Q: The target is a bacterial phosphatase.

Target sequence: MQTEQGDLVQKAKAGEFDVIVHGCNCFCQMGAGIAKTIKQVFPAAYQADLTTVAGDRTKLGTYSIAQVDVPGRVLVIVNGYTQYQWRGSGLKADYAAIRQVFRAVKQAYAGRRIGYPALGAGLAGGDWSLIAAIIDEELAGEEHVFVQWRK

Starting minibinder sequence: SEEEELQLQLQLKLEALDELEFILNDFADEKKPKDVKMIKDKLKEAQKWFKKNAKKLSKDDQKEFRKMFKKVKDKYDKAYPEFLKRERARNQ

Predicted structure:
Amino acid sequence: MQTEQGDLVQKAKAGEFDVIVHGCNCFCQMGAGIAKTIKQVFPAAYQADLTTVAGDRTKLGTYSIAQVDVPGRVLVIVNGYTQYQWRGSGLKADYAAIRQVFRAVKQAYAGRRIGYPALGAGLAGGDWSLIAAIIDEELAGEEHVFVQWRK
Amino acid sequence: SEEEELQLQLQLKLEALDELEFILNDFADEKKPKDVKMIKDKLKEAQKWFKKNAKKLSKDDQKEFRKMFKKVKDKYDKAYPEFLKRERARNQ
Repeated sequence: MQTEQGDLVQKAKAGEFDVIVHGCNCFCQMGAGIAKTIKQVFPAAYQADLTTVAGDRTKLGTYSIAQVDVPGRVLVIVNGYTQYQWRGSGLKADYAAIRQVFRAVKQAYAGRRIGYPALGAGLAGGDWSLIAAIIDEELAGEEHVFVQWRK
Repeated sequence: SEEEELQLQLQLKLEALDELEFILNDFADEKKPKDVKMIKDKLKEAQKWFKKNAKKLSKDDQKEFRKMFKKVKDKYDKAYPEFLKRERARNQ
């Protein structure tokens, strides 16, 4: 896994990625963490999320997209449905859903530069070492970068 | 590296606190026992992690964590006063 330090959203605005992937719940709630920042900076991503049915568990492992003009390219923002809900106790990250999202991302965006944060590892409770291994497996042969947050 | 792992864990804790703040803002008028317990437990987990690791963090990072933790804790205490009263009575 290739790792960079910085701000994924600012790097995406600057045209450093063709595609960025972030984790979403299935309830159309981009209210915290990087999802909130994406909603603020790229409101089209939230509008894409709103085209889906809130609370639909069958969204797990799928995604919605928005396309946004940035310097030098059209940025694709992938809302990956990697957890069902954001309330309640226990593990909310769905490792099978994470795998399905990144597999579909490779299929749709092969040859593109793909950026992502430590999705599934925050309040969702996922093990980042495990999630990182899944991403490396599913995006094998692609140019993909983990952007570890640094101010 | 050990420093990179510590910085990753700090950012995950700060993001979790931001998510808890969102939950508290969204459901301030709802008094759901499972949400109250979940938020309390997550605040305890964040505080335990910080107590164990604080000396390894820069002074600025320590200040940022304390500020964010206090903000969320204060919102929790304000949003669920009846649950706090029940917990105090049970502990007596």

A: All structures and outcomes here are computed predictions, plausible but not confirmed by measurement.

Q: What does L8R, in the binder's first helix, do?

A: It is predicted to diminish binding sharply. The binder's Leu8 rests against the target's Trp128, and with arginine there is no reliable bound arrangement. A charged group probably suits that aromatic surface less well than leucine does. The starting design remains the parent, the best design so far.

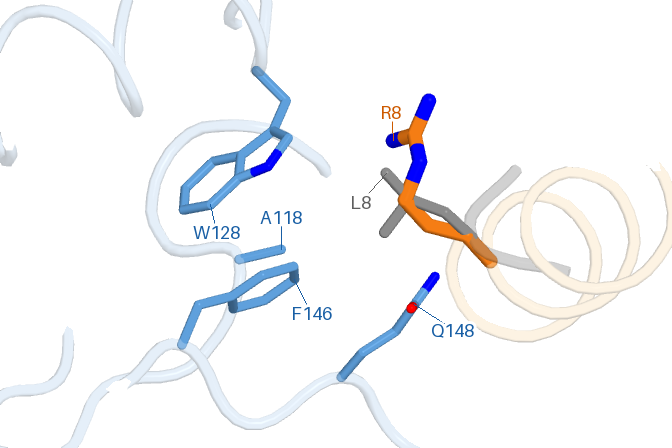
L8R, with the old side chain gray, the new one orange and target residues Ala118, Trp128, Phe146 and Gln148 blue. Only one of the repeated predictions is pictured each time, with dashes for its possible hydrogen bonds; the description keeps to bonds found in a majority of the models.

Q: What about A16I with L20G, further along that helix?

A: The modelled interaction gets much weaker. Both original residues touch the target's Leu123, and the new design has no dependable fit. Isoleucine may crowd that leucine, while glycine removes a nonpolar side chain and may loosen the helix. Their effects cannot be separated.

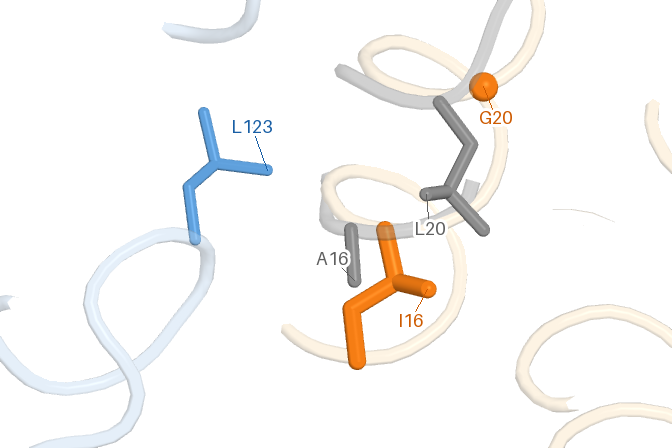
A16I and L20G beside the target's Leu123.

Q: How does D18H with D35N fare?

A: This design is predicted to bind far worse, with no clear placement on the target. In the parent, Asp18 touches target Ala32, hydrogen-bonds to the backbone of Gly33 and forms a salt bridge with Lys36. The binder's Asp35, in the second helix, only grazes target Arg87 and Gly88. Removing negative charges near positive residues could explain the loss, though either substitution might dominate.

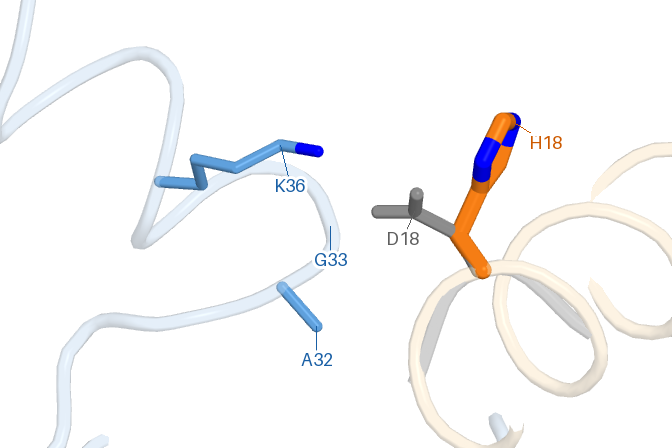
D18H, overlaid on the parent's pose, with target Ala32, Gly33 and Lys36.

Q: And E4T together with F22N?

A: Predicted binding is plainly worse, and the binder's position becomes uncertain. Its Glu4 makes a backbone hydrogen bond with target Gln148, while its Phe22 lies against target Gln29, Gly31, Ala32 and Trp86. A small polar asparagine probably cannot replace that broad ring, but E4T may contribute too.

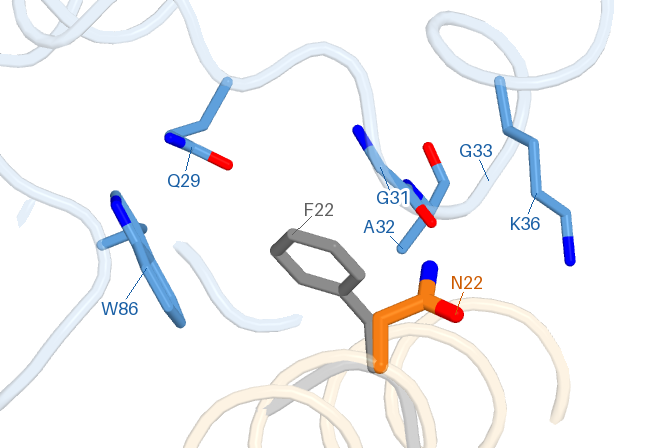
F22N, overlaid on the parent's pose, near target Gln29, Gly31, Ala32 and Trp86.

Q: What happens with F27V, late in the first helix?

A: The modelled interaction gets stronger, and this design becomes the parent. The binder's Phe27 leans on target Arg87, whereas valine hardly reaches it and the binder's Ile23 picks up the contact. The smaller side chain may let the arginine settle differently.

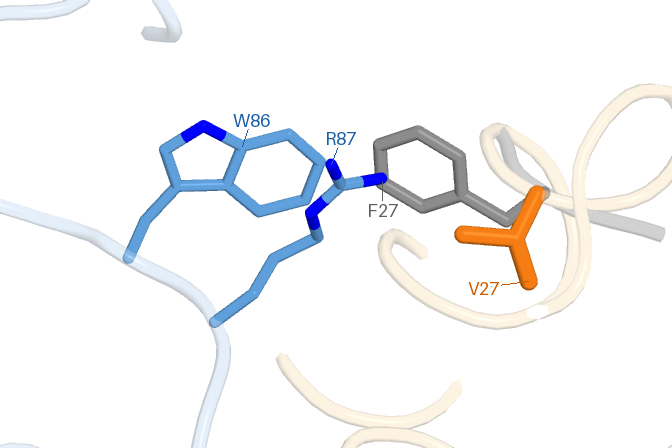
F27V beside target Trp86 and Arg87.

Q: What does L12H do to this parent?

A: It is predicted to diminish binding greatly. The binder's Leu12 meets target Ala121, and histidine leaves no convincing complex. Its polar ring is probably a poor partner for alanine's methyl group.

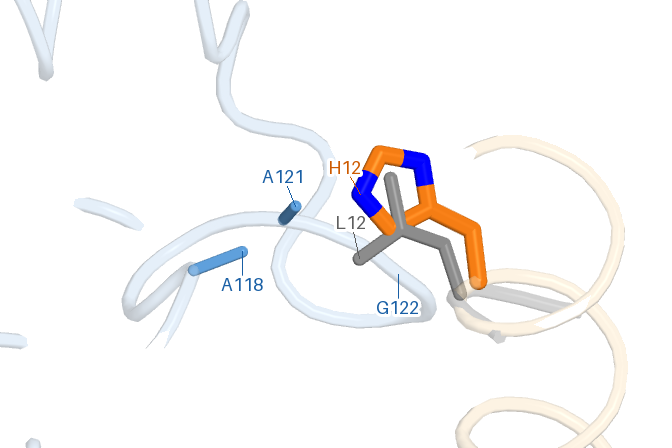
L12H with target Ala118, Ala121 and Gly122.

Q: How about K42V, in the second helix?

A: The design is predicted to bind worse. Valine touches target Leu123 as lysine does, but contacts disappear elsewhere: the salt bridge from binder Asp18 to target Lys36, and the packing of binder Phe22 and Ile23 against target Gln29 and Arg87, respectively. The shorter side chain may shift how the binder sits.

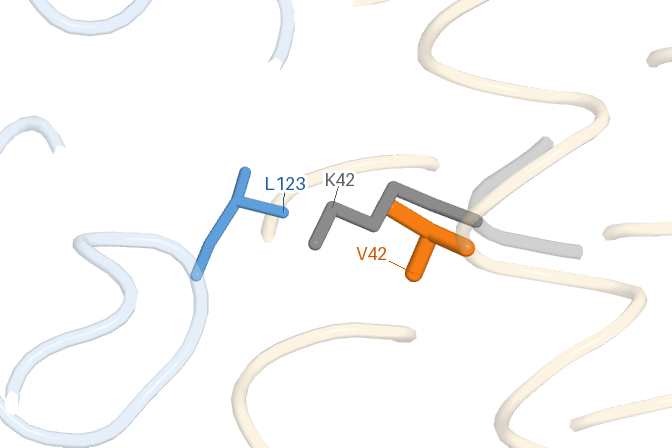
K42V next to target Leu123.

Q: And K42L at the same position?

A: The modelled interaction gets far weaker. The parent's contact with target Leu123 gives way to an uncertain arrangement. Since valine also loses ground, nonpolar character alone seems insufficient here; lysine's reach, flexibility or charge may matter.

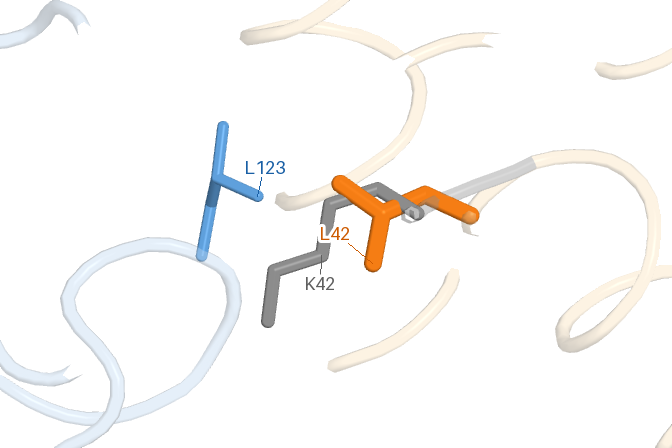
K42L next to target Leu123.

Q: What comes of combining L8R and K42I?

A: Predicted binding falls steeply. The parent's Leu8 and Lys42 meet target Trp128 and Leu123, respectively, and this design finds no reliable seat. L8R is very damaging by itself, so the result says little about isoleucine.

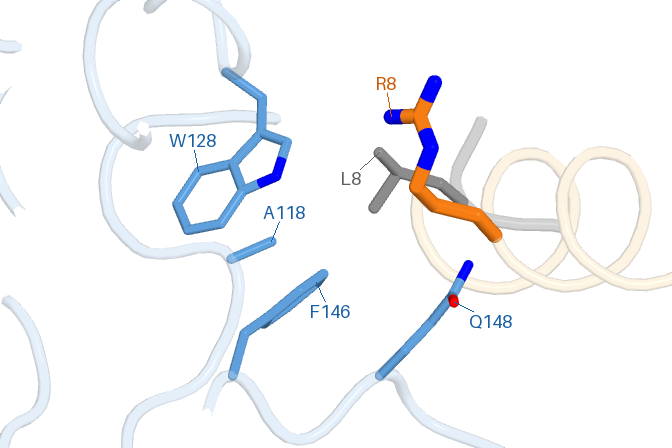
L8R among target Ala118, Trp128, Phe146 and Gln148.

Q: What does F22Y do?

A: It is predicted to diminish binding. Tyrosine keeps the ring's contacts with target Gly31 and Trp86, adds Ala32, and trades packing against Gln29 for a hydrogen bond. Meanwhile, binder Ile23 loses target Arg87. The new bond may not repay the cost of taking the hydroxyl group out of water.

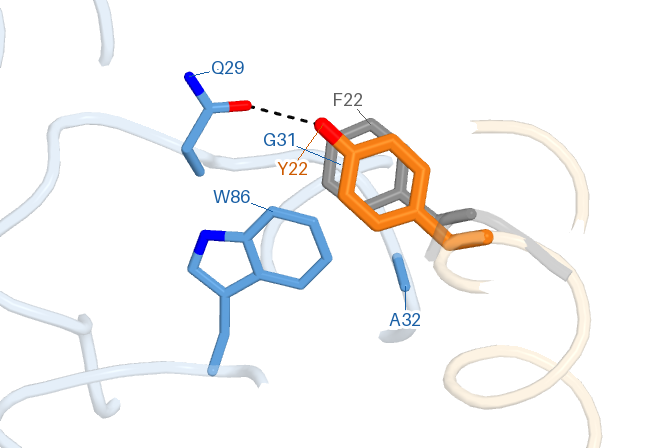
F22Y with target Gln29, Gly31, Ala32 and Trp86.

Q: What about the charge reversal E19K, in the first helix?

A: This design is expected to bind much worse, with no well-defined complex. The binder's Glu19 fits against target Ala32 and Leu123. A positive charge may be unwelcome there, although those contacts alone do not explain it.

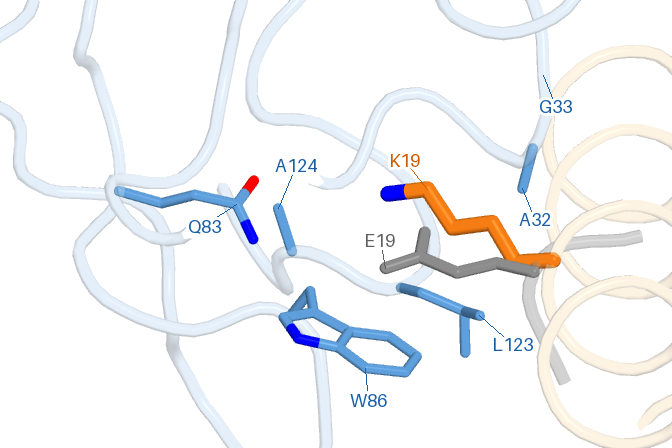
E19K near target Ala32, Gly33, Trp86 and Leu123.

Q: How does F22W with K34D compare?

A: The pair is predicted to boost binding, and both substitutions join the parent. The binder's Trp22 covers target Ala32 as well as Gln29, Gly31 and Trp86, and binder Val27 now reaches Trp86 too. In the second helix, Asp34 brushes target Ser89, where lysine has no lasting contact. Binder Asp18 and Asp26 lose their respective salt bridges to target Lys36 and Arg87, and binder Ile23 parts from Arg87. The larger ring may outweigh these losses, but neither substitution can be credited alone.

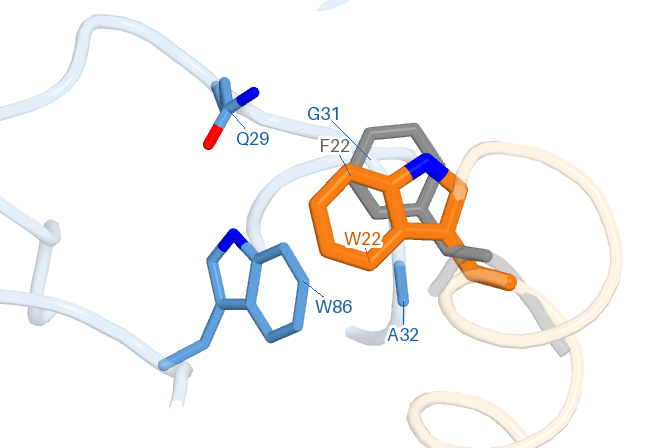
F22W with target Gln29, Gly31, Ala32 and Trp86.

Q: What if V27F restores the original phenylalanine?

A: The modelled interaction gets stronger, so Phe27 is carried forward. Both side chains touch target Trp86, and the ring probably offers it more surface. In the starting design, Phe27 meets target Arg87 instead and valine is favored, so the preference seems to depend on the surrounding binder residues.

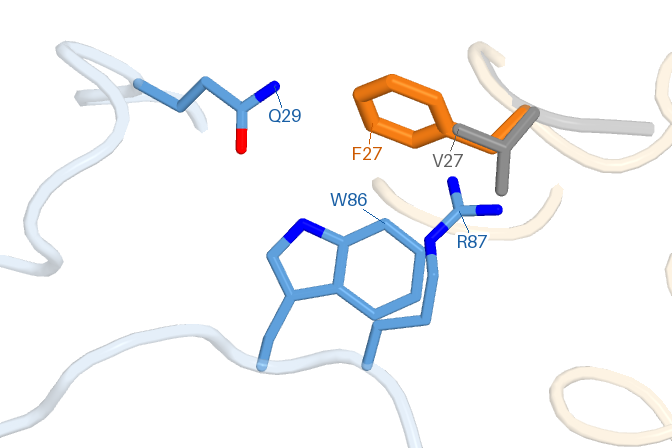
V27F with target Gln29, Trp86 and Arg87.

Q: And L8V?

A: Predicted binding is about the same, and the parent keeps Leu8. Valine retains the contacts with target Trp128 and Gln148 and adds Phe146, suggesting that a smaller nonpolar residue is adequate.

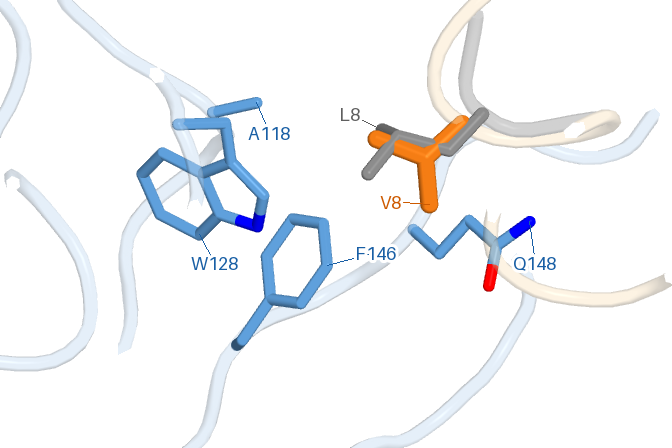
L8V among target Ala118, Trp128, Phe146 and Gln148.

Q: What does K31L do, in the loop after the first helix?

A: The design is predicted to bind better and becomes the parent. The binder's Lys31 has no persistent partner on the target, whereas leucine settles against Trp86. Binder Glu30 gains a backbone hydrogen bond with target Arg87, although binder Lys32 stops packing against that arginine. Binder Asp34 now touches target Gly88 and hydrogen-bonds to the backbone of Ser89. A nonpolar anchor on the tryptophan plausibly steadies this whole stretch.

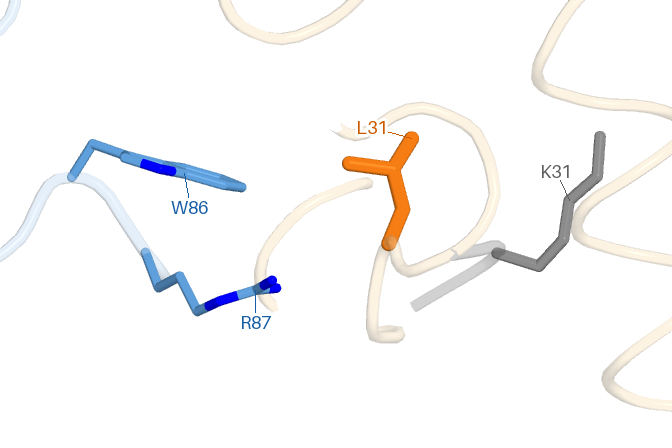
K31L beside target Trp86 and Arg87.

Q: How does I23K, in the first helix, fare?

A: The modelled interaction gets much weaker. Lysine keeps isoleucine's contact with target Trp86 and also reaches Leu123, but the binder's Trp22 and Leu31 both lose their hold on Trp86. A charge within this nonpolar cluster probably disrupts it.

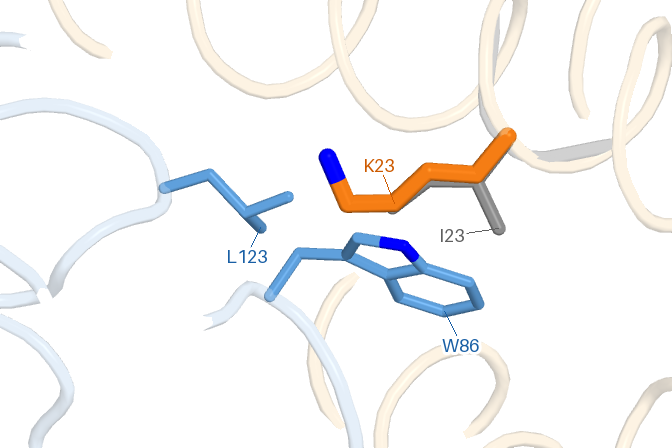
I23K with target Trp86 and Leu123.

Q: What about M68K, in the third helix?

A: Predicted binding is essentially unchanged, so the parent stays. Neither side chain makes sustained contact with the target. Binder Asp18 loses its hydrogen bond to the backbone of target Gly33, at no evident cost.

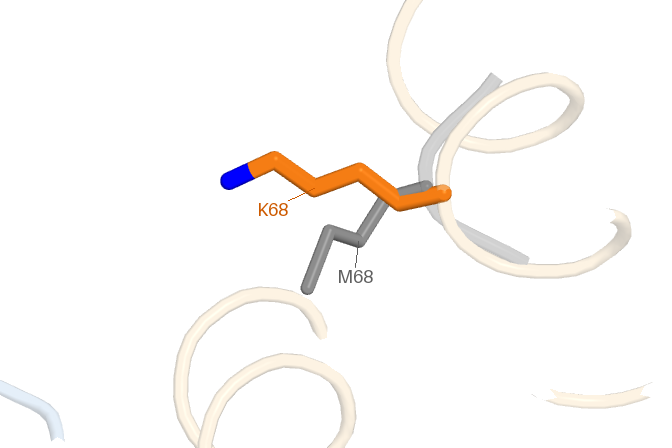
M68K, with no target residue close enough to be drawn.

Q: And L8F?

A: The modelled interaction holds about level, and Leu8 stays. Phenylalanine adds target Ala118 and Phe146 to leucine's contacts with Trp128 and Gln148, and binder Met38 gains target Ser89. Leucine apparently already supplies what this patch needs.

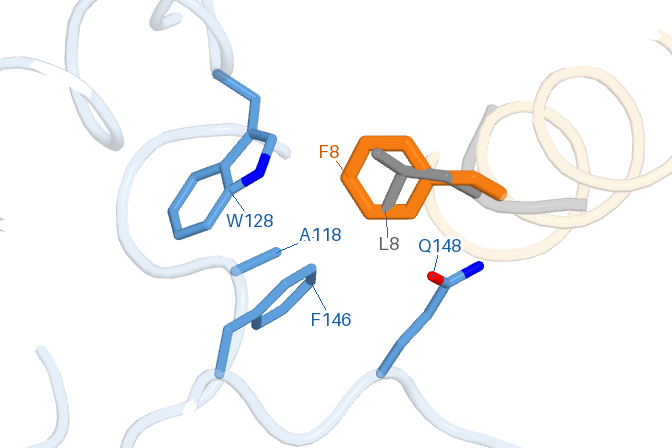
L8F among target Ala118, Trp128, Phe146 and Gln148.

Q: Which design is best overall?

A: The one carrying F22W, K31L and K34D, with position 27 back to phenylalanine. It is predicted to bind far better than the start.

Its sequence: SEEEELQLQLQLKLEALDELEWILNDFADELKPDDVKMIKDKLKEAQKWFKKNAKKLSKDDQKEFRKMFKKVKDKYDKAYPEFLKRERARNQ

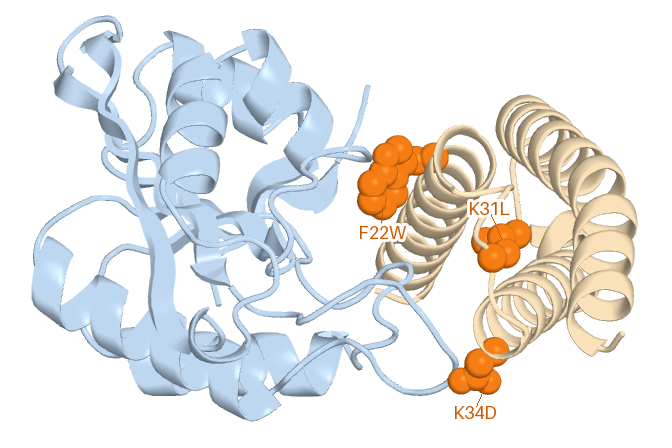
The final complex, with the target pale blue, the binder pale orange and side chains that differ from the start as orange spheres.

Q: What does this target want from a binder?

A: The predictions favor an aromatic and nonpolar cluster around target Trp86, supplied by binder Trp22, Ile23, Phe27, Leu31 and Met38. Acidic residues border it: binder Glu30 and Asp35 form salt bridges with target Arg87, and binder Asp34 hydrogen-bonds to target Ser89.

They also favor keeping binder Ala16, Glu19, Leu20 and Lys42 around target Leu123, and binder Leu12 against target Ala121. Near the start of the first helix, binder Glu4 and Gln11 hydrogen-bond to target Gln148 and Trp149, respectively, while position 8 needs a nonpolar partner for target Trp128; leucine, valine and phenylalanine serve about equally.

In the binder, the predictions argue against positive charge at 8, 19 or 23, histidine at 12, tyrosine at 22, and valine or leucine at 42. Extra contacts do not by themselves improve predicted binding, and, as position 27 shows, a side chain is best judged together with its neighbors.